The target is prefoldin subunit alpha from Ignisphaera, or possibly one domain of it: MSSEKTRLEEAIQQLLAQLDELREAIRVVQARSLALSSEIQEIRMAYETLSNIQKLAHREVLASLDRNGYVFTKAQLLVTDEAIVRIGKEYYAALPIDKAKSILTDYEKDLTEELRETESELRKLTELYNQVQKRIQEYATSLQRLEEGLKSSR

The starting design is a 94-residue minibinder: GGLIHLDIELFDADGNQLDVPADAASVDVPADASDDEKKEAVGALVRAAVRFLASRNSLTRADEETVFRRLLDIFLGRLGVPATDEDVRRQFNQ

A model of the two together, with the target as the first chain:
């Protein structure tokens, strides 16, 4: 067969490999975007709870014993004017409610910016995926025309 | 006149209160101190607290600065003193 057919086939194989790499990268970035969105929602829920914590003084509340809401127990808050809030990697501090809320606002701001950057990366990967896909189609068309021409020249 | 007493209560991820050394646990600051004097006193307290936390676990310099900034902002806020980004960097790097 002609070296032109071989070159087209090799180019298509390289582009298909690139497309697979882009597909996997897109999946990873999408998963990160969903994880960031979920974390932001948790921060917002915590902020809302702190905004209303004074209303819970001297009242029974339900404390969840699992992450999915299968088991609860009754509890009473010991303290409603302070919260123990994460201030770093593995460390927590007891702070007044307004300062705890300020830290949560900072966390949300940082996560929101990270989500923006992640979404921008996803758009760039998707555009590149589409460009590679278009290039594969162009080469596939060229290969088909070459094969039709070879049959006719017989 | 008088002194303003600042306390730091720290906890680990298991909810255990940490036994913080005295120089990292509290400071008394004169109520009539200048903004710069308040920044120096709080900076010293928070540097000691961050040094204590770092002694318990390896922290990157970025982690140390993040914790430092948060504690500095909180405790200067209790004294009515705004801290700029330059203030944070200057106090952290002492």
């Amino acid at each position: 067969m002609s070296s032109e057919k071989t070159r087209l086939e090799e180019a298509i194989q390289q582009l298909l490999a690139q497309l697979d790499e882009l597909r996997e990268a897109i999946r990873v970035v999408q998963a990160r975007s969903l994880a960031l969105s979920s974390e932001i929602q948790e921060i917002r829920m915590a902020y809302e709870t702190l905004s209303n914590i004074q209303k819970l003084a001297h009242r029974e509340v339900l404390a969840s014993l699992d992450r999915n809401g299968y088991v609860f127990t009754k509890a009473q808050l010991l303290v409603t004017d302070e919260a123990i809030v994460r201030i770093g990697k593995e460390y927590y501090a007891a702070l007044p409610i307004d300062k705890a809320k300020s830290i949560l606002t900072d966390y949300e701001k940082d996560l929101t910016e990270e989500l923006r950057e992640t979404e921008s990366e996803l758009r760039k990967l998707t555009e590149l995926y589409n460009q590679v896909q278009k290039r594969i189609q162009e080469y596939a068309t060229s290969l088909q025309r070459l094969e039709e021409g070879l049959k006719s020249s017989r | 006149g008088g002194l303003i007493h600042l306390d730091i209560e720290l906890f680990d991820a298991d909810g255990n209160q940490l036994d913080v050394p005295a120089d990292a646990a509290s400071v008394d600051v004169p109520a009539d101190a200048s903004d710069d004097e308040k920044k120096e006193a709080v900076g010293a307290l928070v540097r000691a607290a961050v040094r204590f936390l770092a002694s318990r676990n390896s922290l990157t310099r970025a982690d140390e600065e993040t914790v430092f900034r948060r504690l500095l902002d909180i405790f200067l806020g209790r004294l009515g003193v705004p801290a700029t980004d330059e203030d944070v960097r200057r106090q952290f790097n002492q």

The target's site centres on two strands and the loop joining them. The strands offer hydrophobic side chains, including Ile84, Ile87, Tyr91 and Leu95, and the loop carries Lys89 and Glu90. A neighbouring target helix adds Lys99, Ile103, Asp106, Tyr107 and Asp110.

The starting binder pairs its first strand with the target's backbone at Tyr92 and Ala94. Its first helix meets target Tyr91, and its second lies across target Ile87, Leu95 and Ile103. Each mutant is made from the current lead, the best design so far, and compared with it. Every structure and binding effect described here is computed rather than measured.

## Mutant 1: Leu53Phe and Arg56Glu

Is the mutant with Leu53Phe and Arg56Glu predicted to bind worse? Yes, worse.

In the binder's first helix, Leu53 rests against target Tyr91 and hydrogen-bonds to it through the backbone, while Arg56 only grazes it. The mutant cannot be placed reliably on the target, so its contacts are unknown and neither edit can be singled out. The starting design remains the current lead.

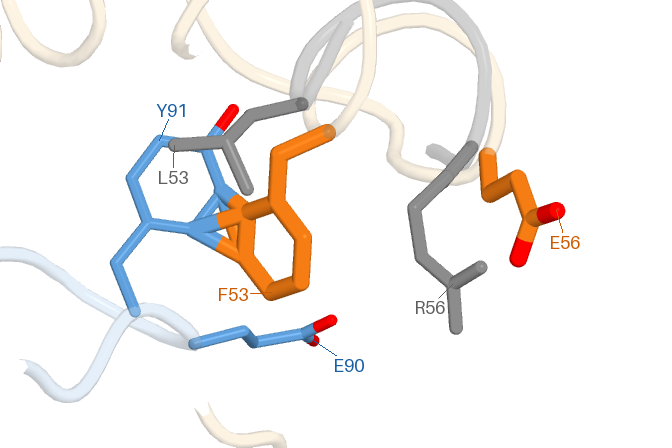
Leu53Phe and Arg56Glu are shown with target Glu90 and Tyr91, with old side chains in gray, new ones in orange and target residues in blue. Here and below, any dashes link polar atoms that lie close in one sampled model; some don't hold up in repeat predictions, and the text doesn't count them.

## Mutant 2: Val67Ile

Does Val67Ile improve predicted binding? Yes, it goes up.

Val67, in the binder's second helix, sits against target Ile87. Isoleucine keeps that contact and also reaches target Gly88, so its extra carbon probably fills the space more fully. Elsewhere, binder Leu59 gains contact with target Lys89, and binder Arg70 with target Ile103. This mutant becomes the current lead.

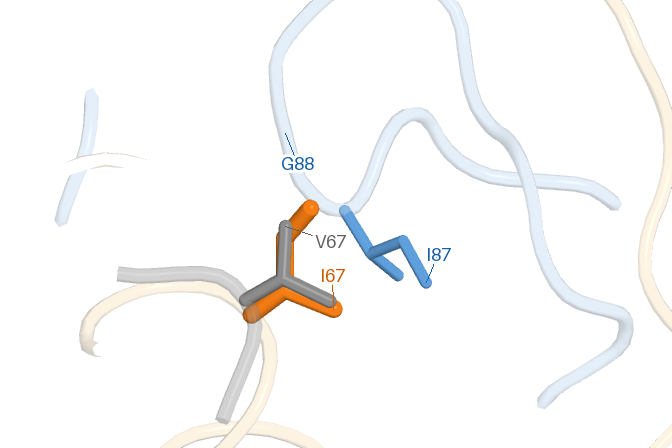
Val67Ile is shown with target Ile87 and Gly88.

## Mutant 3: Leu53Gly

How would you describe the predicted impact of Leu53Gly on binding? Strongly negative, most likely.

Glycine removes the binder side chain that lies against target Tyr91, and no dependable model of the complex emerges. Lost hydrophobic contact could be responsible, as could glycine's tendency to loosen a helix. The edit is dropped.

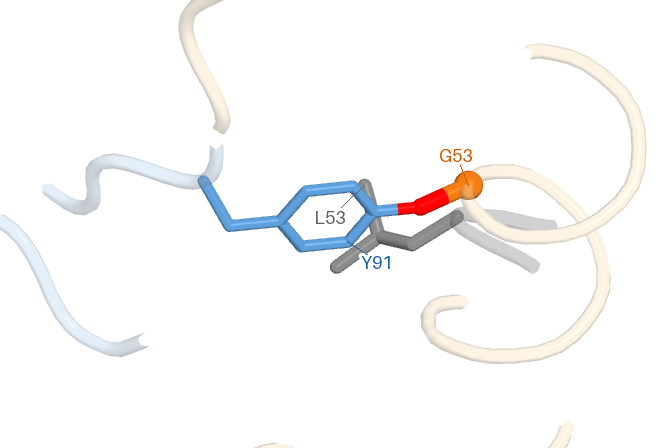
Leu53Gly is shown with target Tyr91.

## Mutant 4: Arg69Asn

Does the Arg69Asn mutant gain or lose predicted affinity? Neither; it is roughly conserved.

Arg69, in the binder's second helix, forms a salt bridge with target Asp106, whereas asparagine makes no lasting contact. Binder Arg78 meanwhile settles against target Pro96. The bridge appears dispensable, as charge pairs often are when water competes for them. The current lead stays.

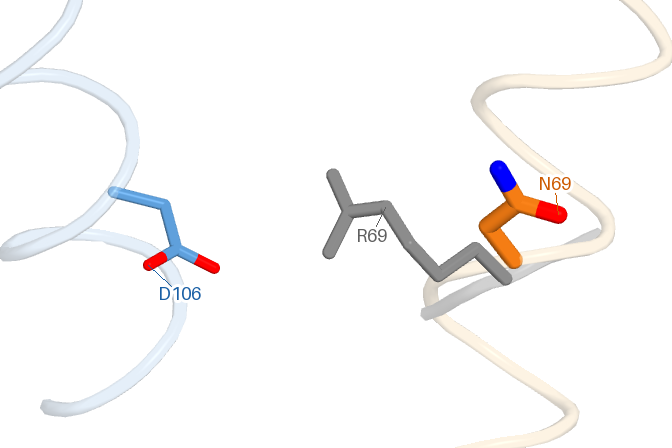
Arg69Asn is shown with target Asp106.

## Mutant 5: Asn57Ser and Arg78Met

Following Asn57Ser and Arg78Met, how does the binder compare with the current lead? It is predicted to bind better.

In the current lead, loop residue Asn57 only brushes target Tyr91; serine hydrogen-bonds to it. Binder Arg78 skims target Leu95 and Pro96, whereas methionine nestles against Pro96 and Lys99. A flexible, uncharged chain plausibly suits a proline ring and a lysine better than another positive charge does. Contact with target Ile103 also passes from binder Arg70 to Ile74. Either edit could account for the gain, and both are carried forward.

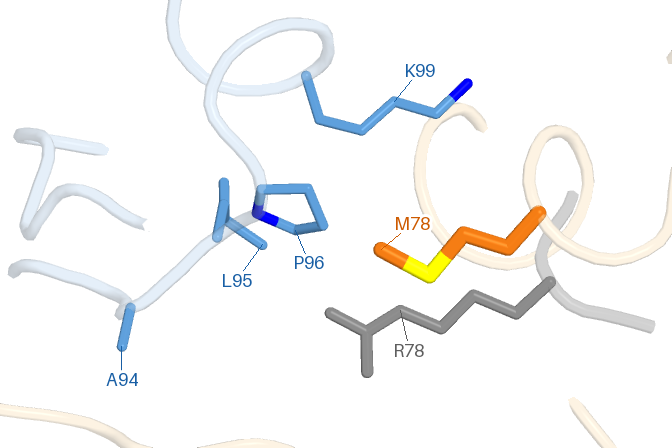
Arg78Met is shown with target Ala94, Leu95, Pro96 and Lys99.

## Mutant 6: Val20Pro

Does Val20Pro leave predicted affinity intact? Yes, essentially intact.

Neither residue at this binder loop position holds a contact with the target. Binder Leu10 loses touch with target Ala93, and the bridge from binder Arg69 to target Asp106 lapses, at no evident cost. The edit is not kept.

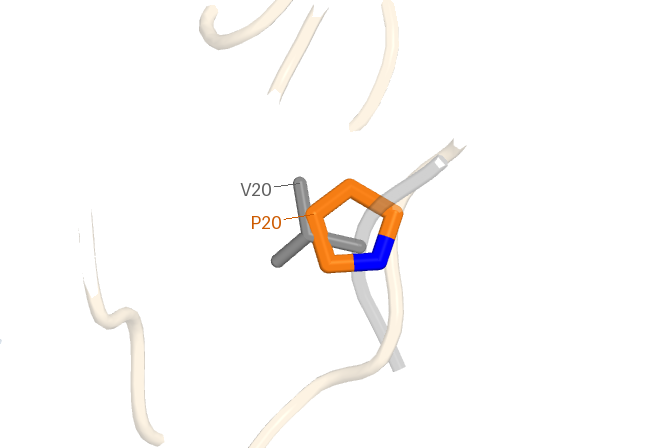
Val20Pro is shown with no target residue near enough to draw.

## Mutant 7: Leu10Val

Is the Leu10Val mutant expected to bind worse? No, about equally.

Leu10, in the binder's first strand, leans on target Ala93. The shorter valine only grazes target Ile87, Tyr92 and Ala93. Valine's preference for strands may compensate, as may a new salt bridge from binder Asp63 to target Lys89. The current lead keeps leucine.

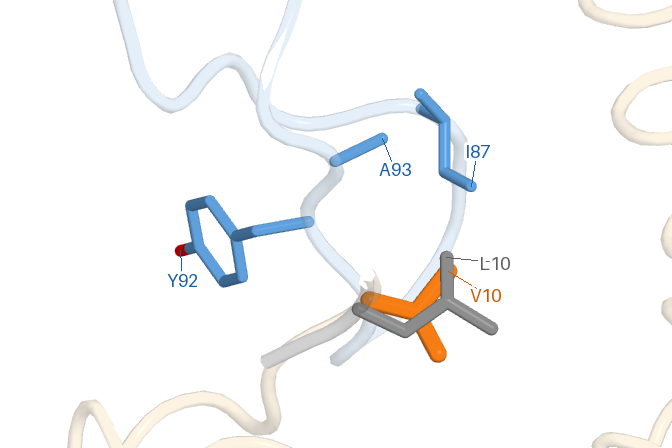
Leu10Val is shown with target Ile87, Tyr92 and Ala93.

## Mutant 8: Arg56Leu

Does Arg56Leu strengthen predicted binding? No, it stays about the same.

Leucine lies against target Tyr91, which arginine hardly reaches, and binder Arg70 gains packing with target Ile87. However, binder Glu9 loses its packing with target Ala94, and binder Arg69 its salt bridge. These shifts may cancel out, and the edit is set aside.

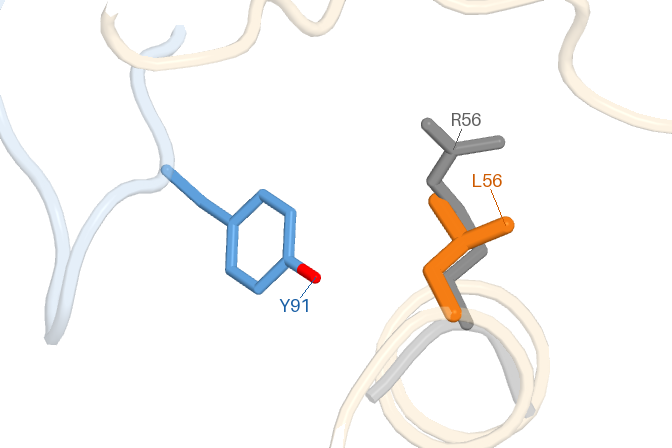
Arg56Leu is shown with target Tyr91.

## Mutant 9: Ile67Tyr and Leu71Val

What is the predicted impact of Ile67Tyr with Leu71Val on binding? Negative, most likely.

Tyrosine keeps the contacts with target Ile87 and Gly88, adds Tyr91, and hydrogen-bonds to the backbone of Lys89 and Glu90. Shortening binder Leu71, however, nearly removes its contact with target Ile87. Binder Leu59 also leaves target Lys89, and binder Arg69 loses its bridge. Poorer cover of Ile87 or the bulk of the ring may outweigh the new bonds. Neither edit is kept.

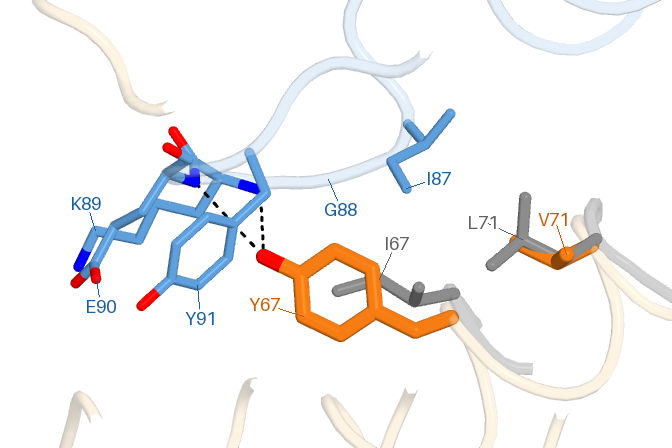
Ile67Tyr and Leu71Val are shown with target Ile87, Gly88, Lys89, Glu90 and Tyr91.

## Mutant 10: Phe11Trp

Does Phe11Trp raise or lower predicted affinity? Neither; it holds about level.

Binder Phe11 contacts target Ile84 and Tyr92. Tryptophan keeps Ile84 and the backbone hydrogen bond to Tyr92, but gives up the packing against that tyrosine. Binder Ala13 gains packing with target Glu90, while binder Arg69 loses its bridge. Either aromatic side chain seems compatible with the strand pairing, and phenylalanine stays.

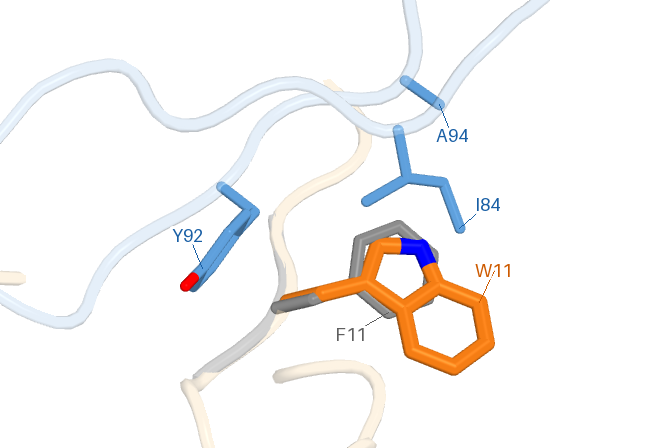
Phe11Trp is shown with target Ile84, Tyr92 and Ala94.

## Mutant 11: Glu9Arg and Ile67Lys

With Glu9Arg and Ile67Lys, how does the binder measure up to the current lead? It is predicted to bind worse.

Arginine at binder position 9 turns a like-charge encounter with target Glu82 into a salt bridge and preserves the contacts with target Ala94. Lysine at 67, though, scarcely meets target Ile87 and Gly88, where isoleucine fits closely. Binder Leu59 and Asp63 lose their packing with target Lys89, and binder Ser57 loses its hydrogen bond to target Tyr91, although the backbone of binder Arg56 gains one. The losses around position 67 may mask a useful charge swap, but the pair cannot establish that. Both edits are dropped.

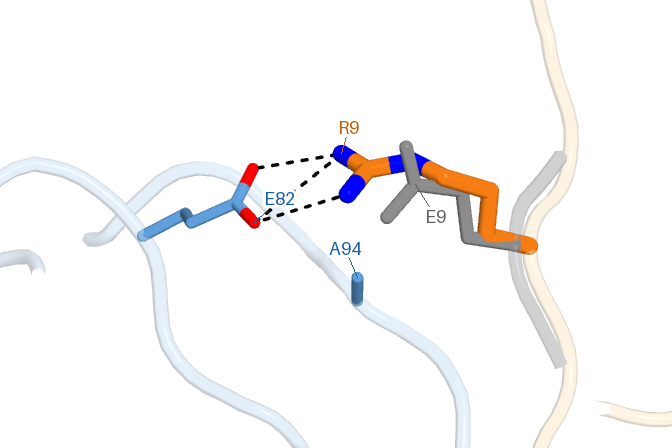
Glu9Arg is shown with target Glu82 and Ala94.

## Mutant 12: Ala13Ser

Is predicted affinity preserved after Ala13Ser? Yes, it is much the same.

Both residues in this binder loop make a backbone-to-backbone hydrogen bond with target Glu90. Such a bond needs no particular side chain, which probably explains why the added hydroxyl matters little. The current lead is unchanged.

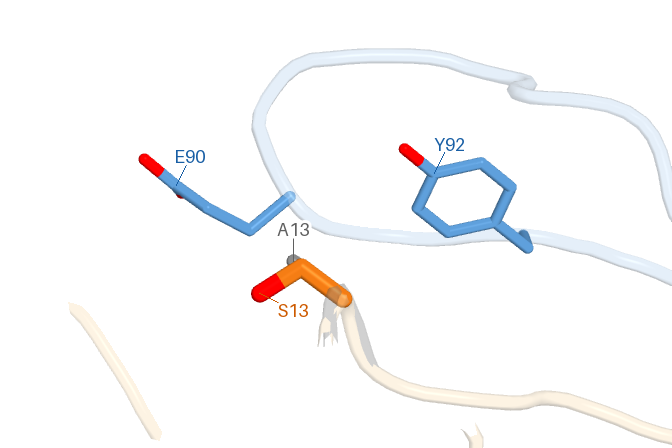
Ala13Ser is shown with target Glu90 and Tyr92.

## Mutant 13: Ile74Ala

Is the Ile74Ala mutant predicted to bind worse? No, better.

Ile74, in the binder's second helix, touches target Leu95, Lys99 and Ile103, and alanine keeps only the first two. Its neighbours gain, however: binder Arg70 now presses against target Ile87 and Ile103, and binder Phe75 against target Leu95. A smaller side chain may let the whole helix seat more snugly. This mutant becomes the current lead.

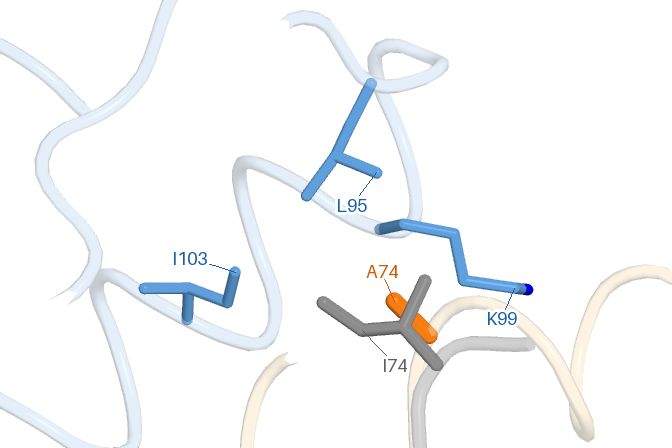
Ile74Ala is shown with target Leu95, Lys99 and Ile103.

## Mutant 14: Ala74Val and Gly77Asp

Do Ala74Val and Gly77Asp improve modelled binding? No, it remains about the same.

Valine adds target Ile103 to alanine's contacts, and aspartate meets target Lys99 in a salt bridge where glycine hardly touches. Binder Leu59 also reaches target Tyr91. In exchange, binder Arg70 loses its packing with target Ile87 and its hydrogen bond to Tyr107, and binder Phe11 its packing with target Tyr92. Gains and losses plausibly balance, and neither edit is carried forward.

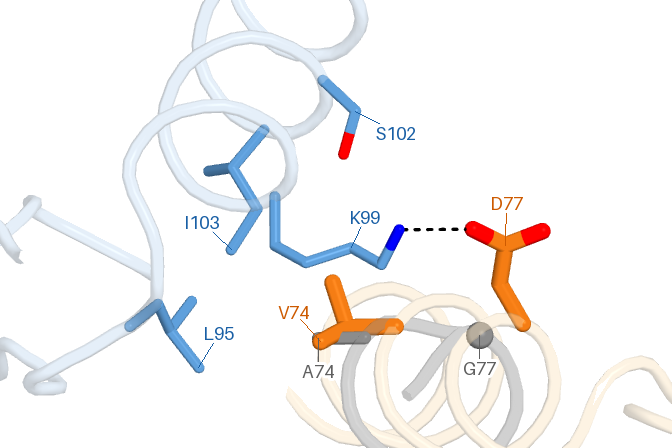
Ala74Val and Gly77Asp are shown with target Leu95, Lys99, Ser102 and Ile103.

## Mutant 15: Arg70Met

How would you describe the expected effect of Arg70Met on binding? Most likely negative.

Binder Arg70 lies along target Ile87, Ile103 and Tyr107. It also forms salt bridges with target Asp106 and Asp110, and hydrogen-bonds to Tyr107 and the Ile87 backbone. Methionine retains the packing but none of the polar bonds, which suggests that those bonds matter here. Arginine stays.

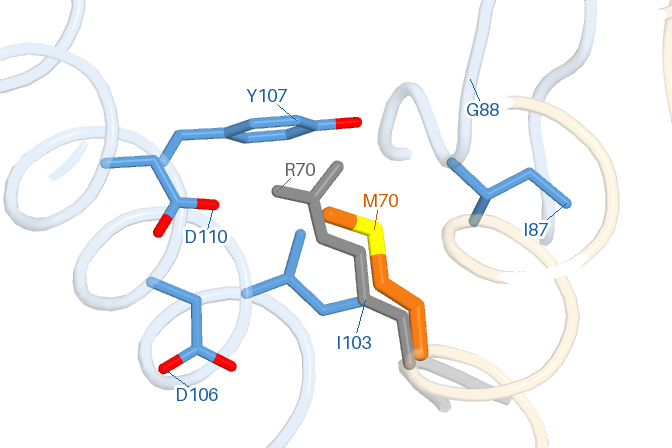
Arg70Met is shown with target Ile87, Ile103, Asp106, Tyr107 and Asp110.

## Mutant 16: Leu10His and Arg70Lys

Does the mutant with Leu10His and Arg70Lys gain or lose affinity? It is predicted to lose affinity.

Histidine gives up leucine's contact with target Ala93 and only skims Ile87 and Tyr92. Lysine keeps arginine's charge and packing but none of its salt bridges or hydrogen bonds, perhaps because its compact tip cannot span the same partners. New hydrogen bonds from the backbone of binder Leu53 to target Tyr91, and from binder Ser57 to target Glu90, do not make up the difference. Either edit may contribute, and both are dropped.

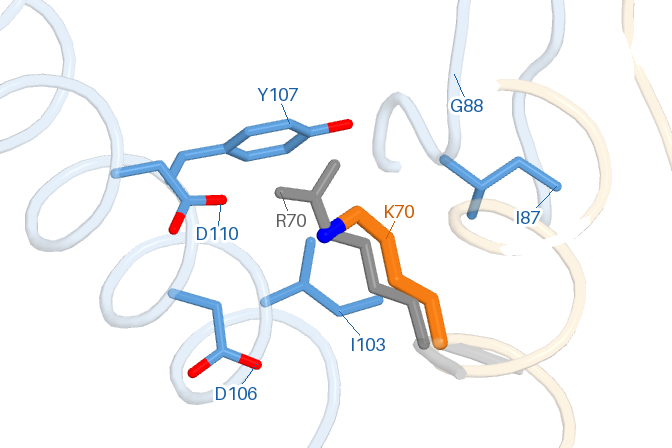
Arg70Lys is shown with target Ile87, Ile103, Asp106, Tyr107 and Asp110.

## Mutant 17: Asp12Thr

Following Asp12Thr, how does the binder compare with the current lead? It is expected to bind comparably.

Asp12, in the binder's first strand, brushes target Glu90 and Tyr92, whereas threonine rests on Tyr91. Binder Ala13 takes over the packing with target Tyr92 from binder Phe11, but loses its backbone bond to target Glu90. This looks like an even trade, and the edit is not kept.

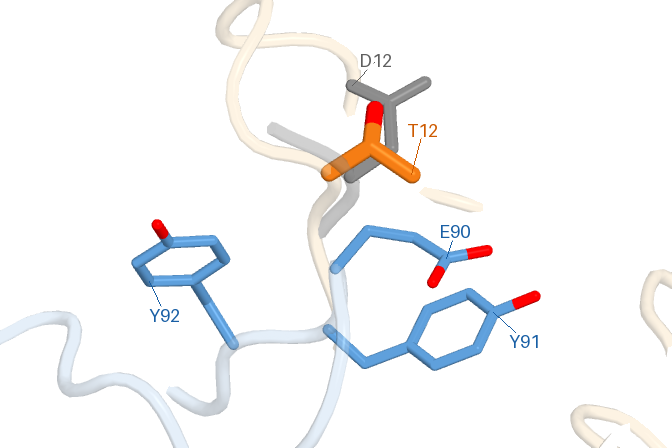
Asp12Thr is shown with target Glu90, Tyr91 and Tyr92.

## Mutant 18: Arg70Asp

Does Arg70Asp leave predicted affinity intact? No, it drops.

Aspartate still touches target Ile103 and hydrogen-bonds to Tyr107, but it loses the salt bridges and the contacts with Ile87. It also puts a negative charge beside target Asp106, so it is probably both too short and electrostatically unsuited. The edit is discarded.

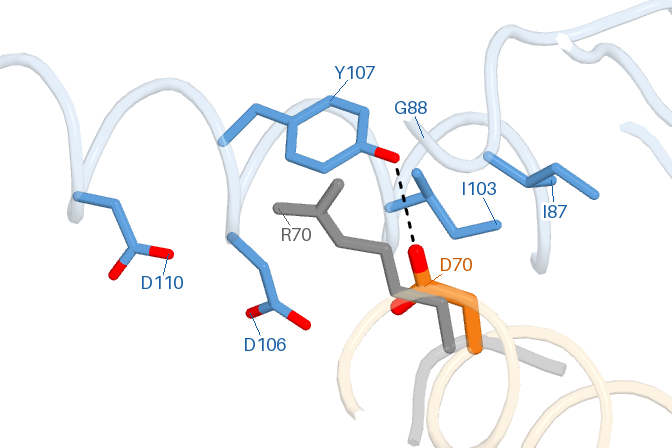
Arg70Asp is shown with target Ile87, Ile103, Asp106, Tyr107 and Asp110.

## The final design

The best design overall is mutant 13, which carries Asn57Ser, Val67Ile, Ile74Ala and Arg78Met. It is predicted to bind far better than the starting design, and its interface is modelled with confidence.

Its sequence is: GGLIHLDIELFDADGNQLDVPADAASVDVPADASDDEKKEAVGALVRAAVRFLASRSSLTRADEETIFRRLLDAFLGMLGVPATDEDVRRQFNQ

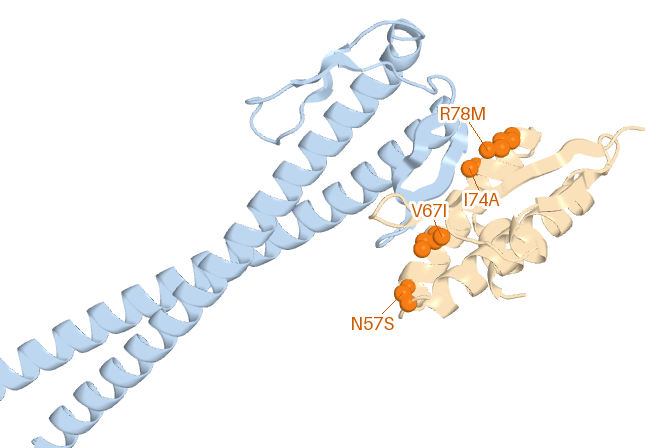
The whole final complex is shown with the target in pale blue, the binder in pale orange and the side chains that differ from the start as orange spheres.

## What this target wants from a binder

The predictions favor a binder strand and adjoining loop that pair with the backbone of target Glu90, Tyr92 and Ala94. Side chains here have some latitude: binder position 10 accepts leucine or valine, 11 phenylalanine or tryptophan, 12 aspartate or threonine, and 13 alanine or serine. Beside target Tyr91, the favored design has leucine at binder position 53 and a hydrogen-bonding serine at 57.

Along the binder's second helix, the predictions favor isoleucine at 67 and leucine at 71 over target Ile87, and a small residue at 74 against target Leu95. Arginine at 70 is preferred, reaching both the target's hydrophobic surface and its Asp106 and Asp110. Methionine at 78 appears to suit target Pro96 and Lys99, although it is tested only alongside serine at 57.

The predictions argue against glycine at binder position 53 and against methionine or aspartate at 70. Phenylalanine at 53, tyrosine or lysine at 67, lysine at 70 and valine at 71 also call for caution, though that evidence comes from paired edits. An added salt bridge or hydrogen bond brings no assured gain in predicted affinity when packing is lost elsewhere.